Target, a DUF3060 domain-containing protein from Streptomyces tanashiensis: MAVDASRLTHTCAAADSVKVTAESAKVTLLGACASVVVEGLNNRLWVTATKVLEFTLFSEDNVAFCRSFPDDVTVMGLRNLPIACRER

Starting nanobody: EVQVVESGGGLVQPGGSLRLSCAASGFSLDNIYHNIGWYRQAPGNQHERVAIIGGDGETGYPDSVKGRFTISRDNAKNTGYLQMNSLKSEDTAVYYCATWETVKNLRTIEYWGQGTQVTVSS

The site comprised a target strand, Asp72 to Val75, the following loop through Met76, Leu78 and Arg79, and a neighbouring patch of Leu57, Phe58 and Glu60. The nanobody's CDR3 lay along the strand and loop, reaching target Pro82 and Arg86, while CDR1, CDR2 and framework residues met the patch. All structures and effects described here were computed from models of the interface, and none was measured. Each variant was compared with the parent sequence, meaning the best design up to that point.

E101R, in CDR3, was predicted to be neutral and was not kept. Glu101 only grazed target Val75, and arginine found no consistent partner, suggesting that charge mattered little at this peripheral position.

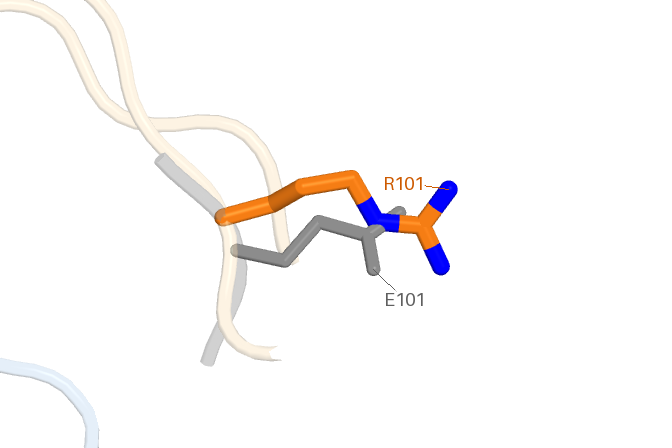
E101R, with the old side chain gray and the new one orange; target residues, blue in close-ups, are too distant to appear here. Here and below, any dashes link polar atoms that lie close in one sampled model; the description keeps to bonds found in a majority of the models.

The CDR3 change V103Y was also predicted to be neutral, leaving the parent sequence in place. Both residues rested against target Val75 and formed a backbone-to-backbone hydrogen bond with it. That bond needs no particular side chain, which may explain why the larger ring was tolerated.

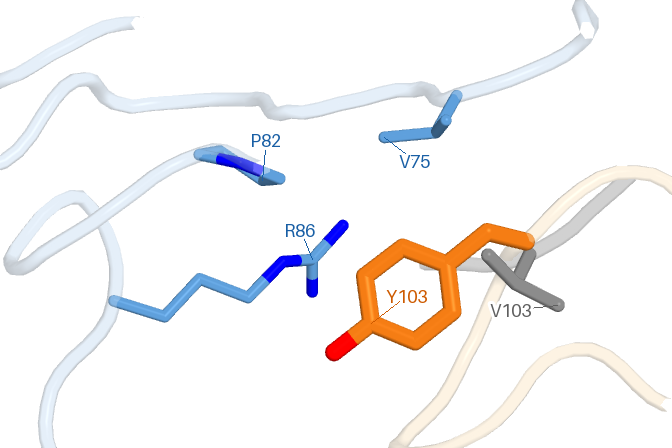
V103Y beside target Val75, Pro82 and Arg86.

W100K, in CDR3, was predicted to be strongly deleterious and was discarded. Trp100 had packed against target Leu78 and hydrogen-bonded to the backbone of Met76, whereas the variant could not be placed reliably on the target. A flexible, charged lysine probably could not replace a rigid ring offering both a broad nonpolar face and a hydrogen-bond donor.

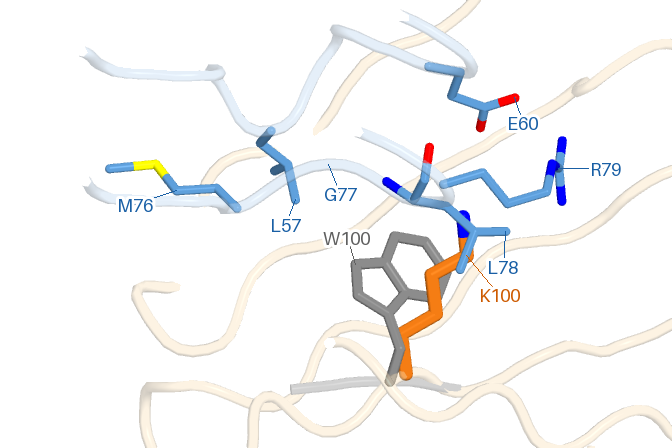
W100K superimposed on the parent's pose, with target residues including Met76, Gly77 and Leu78.

A neutral effect was predicted for T108G, in CDR3, and threonine was retained. Its marginal contacts with target Val75, Gly77 and Leu78 disappeared with glycine, while binder Asn105 settled against target Arg86. The lost contacts were presumably minor or offset.

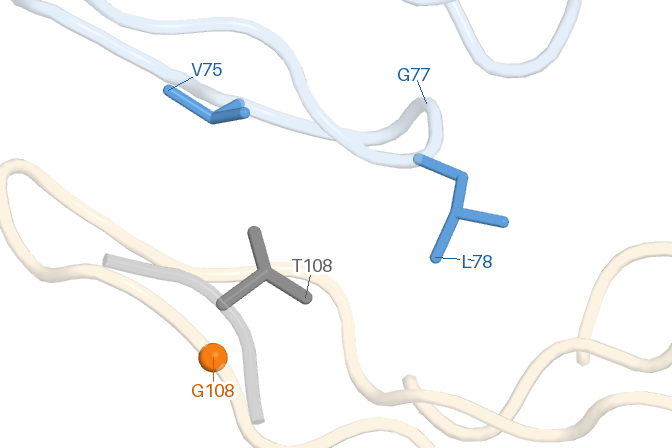
T108G near target Val75, Gly77 and Leu78.

N105Y, in CDR3, was predicted to be strongly beneficial and entered the parent sequence. Asn105 had only brushed target Arg86. Tyrosine packed against target Asp72, Val73 and Arg86, hydrogen-bonded to the backbone of Asp71, and paired its own backbone with that of Val73. The ring appeared to fill the space between the strand and Arg86, securing more of CDR3 along the strand.

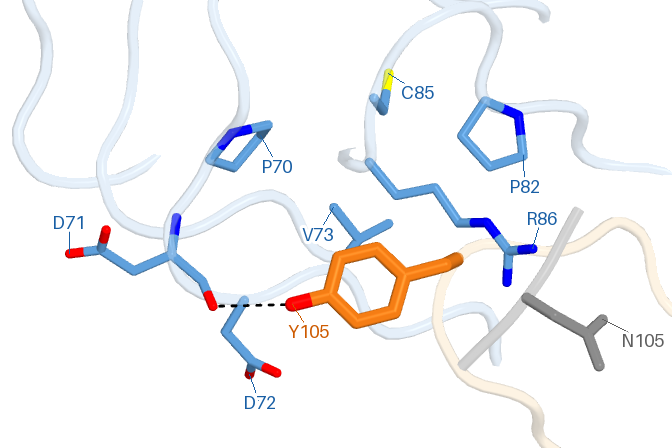
N105Y among target residues including Asp71, Asp72, Val73 and Arg86.

For G54A, in CDR2, the predicted effect was strongly deleterious, so glycine stayed. Gly54 had scarcely touched target Leu57, yet the variant had no dependable binding pose. Loss of so slight a contact would not explain this; there may have been no room for a methyl group, or the loop may have needed a backbone conformation that favors glycine.

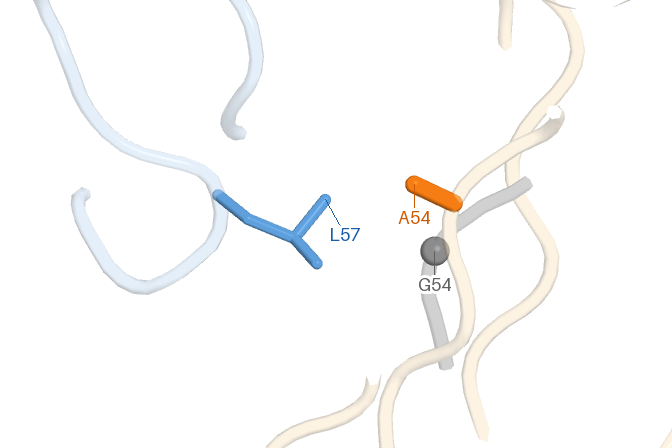
G54A next to target Leu57.

R107H, in CDR3, was predicted to be strongly deleterious and was dropped. Arg107 lay against target Leu81 in the parent sequence, while histidine only skimmed Asn80 and Leu81. The shorter, stiffer side chain probably lacked the reach to cover this part of the target.

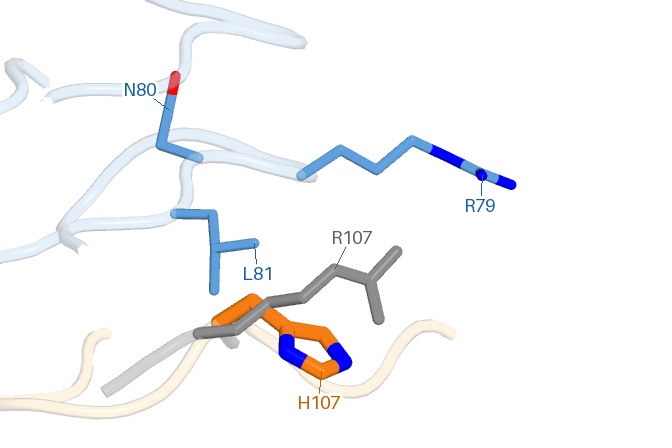
R107H with target Arg79, Asn80 and Leu81.

The CDR2 change T59Y was predicted to be beneficial and was carried forward. Neither residue made more than glancing contact with target Phe58. However, binder Glu58 gained packing against target Leu57, while binder Asn35 lost its hydrogen bond to the backbone of target Met76. The benefit may therefore have come indirectly, through a small shift in how the nanobody sat.

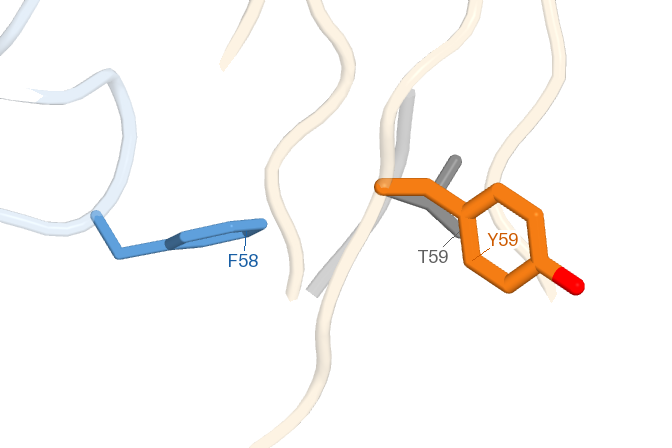
T59Y beside target Phe58.

Y105D was predicted to be strongly deleterious, and tyrosine remained. Aspartate formed a salt bridge with target Arg86 but gave up the tyrosine's packing and hydrogen bonds, and binder Lys104 lost its hold on target Thr74. Binder Asn35 and Glu110 regained polar contacts with target Met76 and Arg79, respectively. Charge pairing was apparently a poor substitute for an aromatic residue seated against the strand.

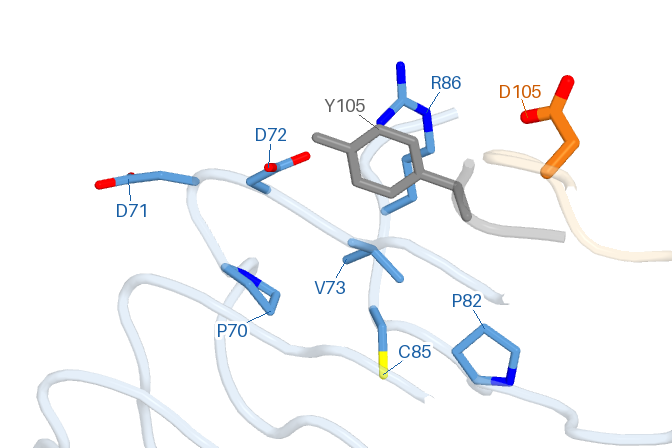
Y105D among target residues including Asp71, Asp72, Val73 and Arg86.

With K104R, in CDR3, the prediction was neutral and the parent sequence stood. Arginine preserved the salt bridge with target Asp72 but not the lysine's hydrogen bond and packing with Thr74, suggesting that positive charge was the more important feature here.

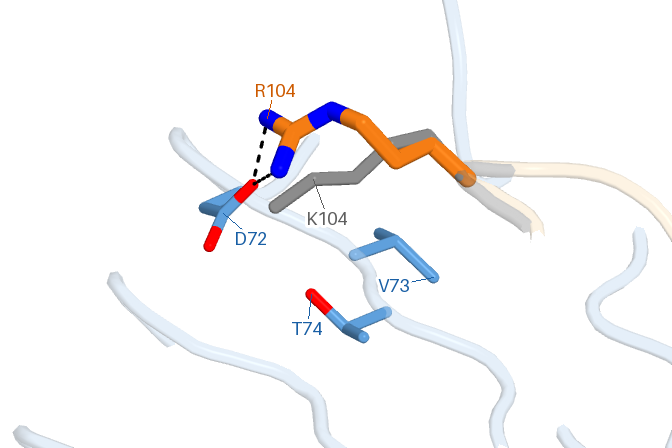
K104R alongside target Asp72, Val73 and Thr74.

L106R, in CDR3, was predicted to be beneficial and was adopted. Leu106 had leaned on target Arg86, whereas arginine made only faint contact with Val75, Asn80 and Pro82. These contacts did not explain the gain, although a polar side chain may have suited a partly exposed position.

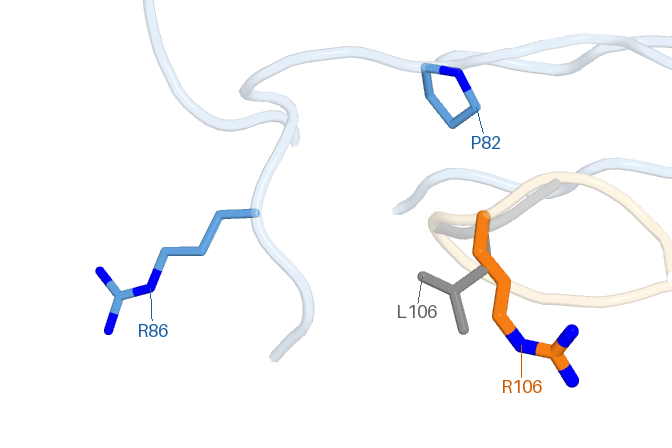
L106R near target Pro82 and Arg86.

A strongly deleterious effect was predicted for E110Y, in CDR3, which was rejected. Both residues packed against target Leu78, but the nanobody's framework Trp112 lost its own contact with that leucine, possibly crowded out by the new ring. The change also removed a negative charge near target Arg79, a salt-bridge partner in some other models, though not in this parent's.

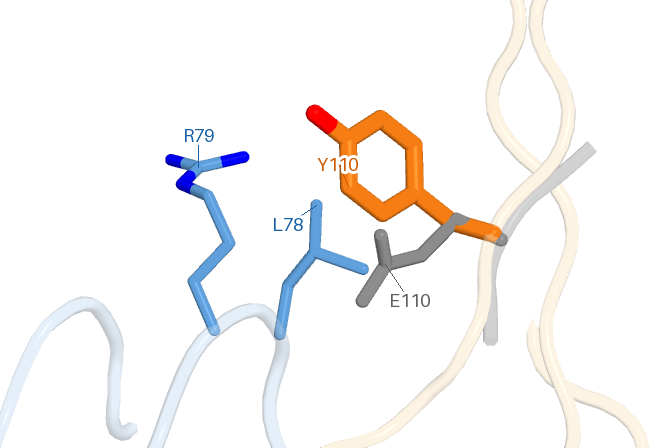
E110Y with target Leu78 and Arg79.

At the same position, E110D was predicted to be neutral and was not taken up. Aspartate kept both the charge and the contact with target Leu78. Together with the tyrosine variant, this suggested that modest size, acidity or both mattered more than exact length.

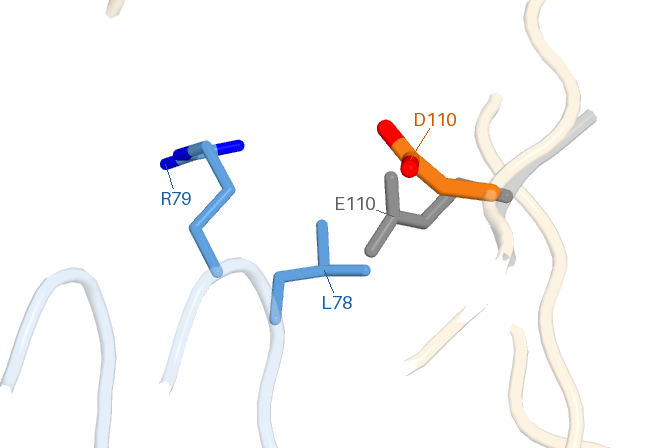
E110D with target Leu78 and Arg79.

Y59I, in CDR2, was predicted to be neutral, so Tyr59 was kept. Isoleucine, like tyrosine, hardly reached target Phe58. The earlier gain over threonine thus seemed not to require an aromatic ring, and may have reflected greater bulk or hydrophobicity.

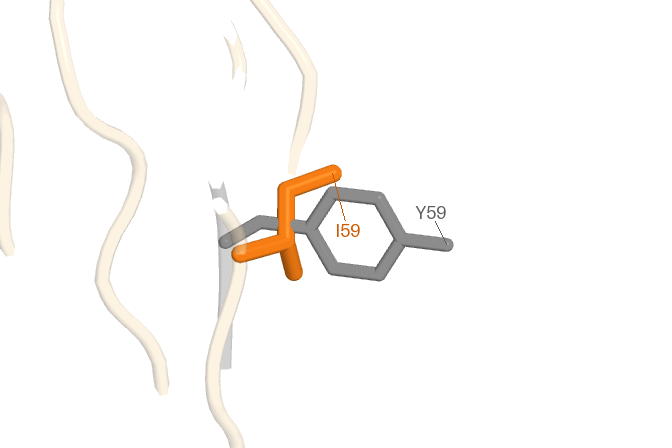
Y59I, with no target residue near enough to be drawn.

The variant combining I52Y in CDR2 with R107W in CDR3 was predicted to be strongly deleterious, and neither change was kept. Ile52 had packed against target Leu57 and Phe58, and binder Arg107 against target Arg79; with both replaced, no reliable complex emerged. Either bulky ring could have disturbed the fit, but their effects could not be separated.

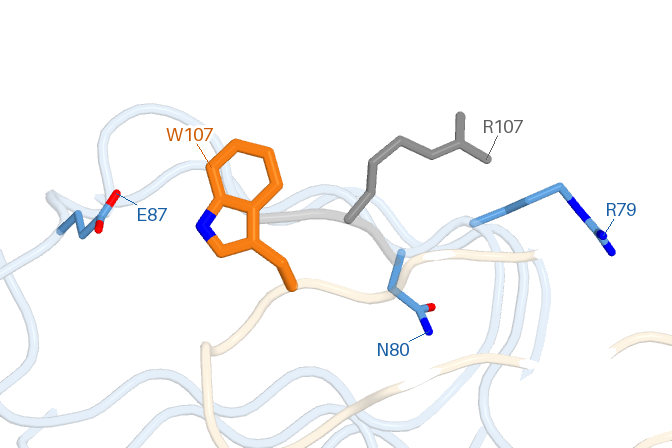
R107W in the variant superimposed on the parent's pose, with target Arg79, Asn80 and Glu87.

Together, H34R in CDR1 and T108S in CDR3 were predicted to be beneficial, and both were retained. Neither histidine nor arginine at position 34 engaged the target steadily. Thr108 had lightly touched the target from Val75 to Arg79, and serine grazed only Val75 and Gly77. Elsewhere, binder Asn35 recovered its hydrogen bond to the target Met76 backbone, and binder Glu110 its salt bridge with target Arg79. The benefit was probably indirect and could not be assigned to either change alone.

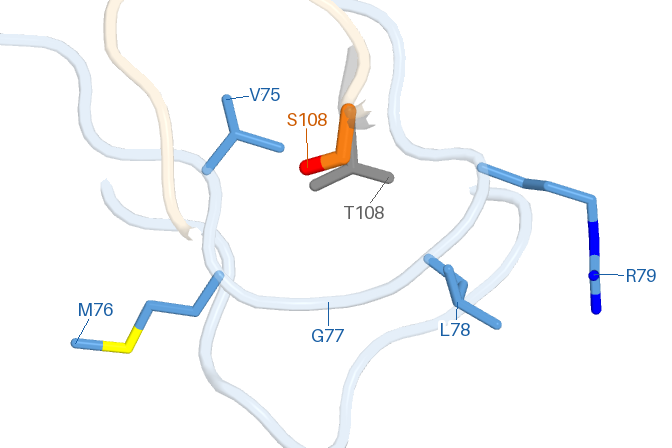
T108S beside the target segment from Val75 to Arg79.

The best design overall carried H34R, T59Y, N105Y, L106R and T108S. Its interface was modelled with confidence, and the combined changes were predicted to be strongly beneficial relative to the start.

Final nanobody: EVQVVESGGGLVQPGGSLRLSCAASGFSLDNIYRNIGWYRQAPGNQHERVAIIGGDGEYGYPDSVKGRFTISRDNAKNTGYLQMNSLKSEDTAVYYCATWETVKYRRSIEYWGQGTQVTVSS

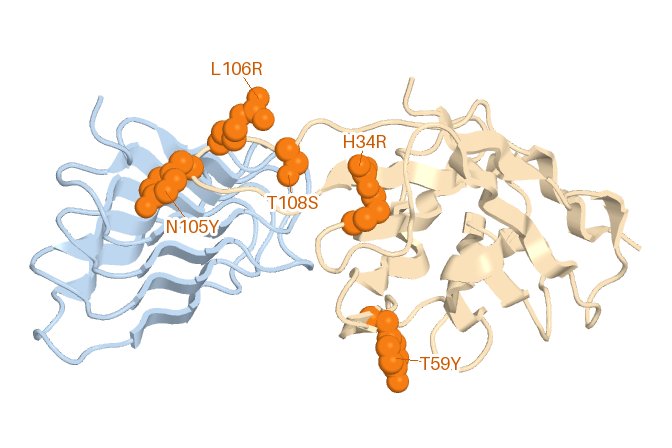
The whole final complex, with the target pale blue, the nanobody pale orange and the side chains that differ from the start as orange spheres.

Overall, the predictions favored a CDR3 anchored by aromatic residues: Trp100 against target Met76 and Leu78, and Tyr105 between the target strand and Arg86. Between these anchors, binder position 103 supplied backbone pairing with either valine or tyrosine, and position 104 offered target Asp72 a positive charge with either lysine or arginine. A long arginine was favored at binder position 107, and an acidic residue at 110, with Trp112 sharing the contact on target Leu78. On the adjacent patch, binder Asn35, Ile52 and Glu58 covered target Leu57 and Phe58, while framework Tyr39 and Arg49 engaged target Glu60, although none of these was varied alone. At the binder's margins, the models preferred tyrosine or isoleucine at 59, arginine at 106, and Arg34 paired with Ser108. They disfavored lysine at 100, aspartate at 105, histidine at 107, tyrosine at 110, large rings at 52 and 107 together, and even an added methyl group at Gly54.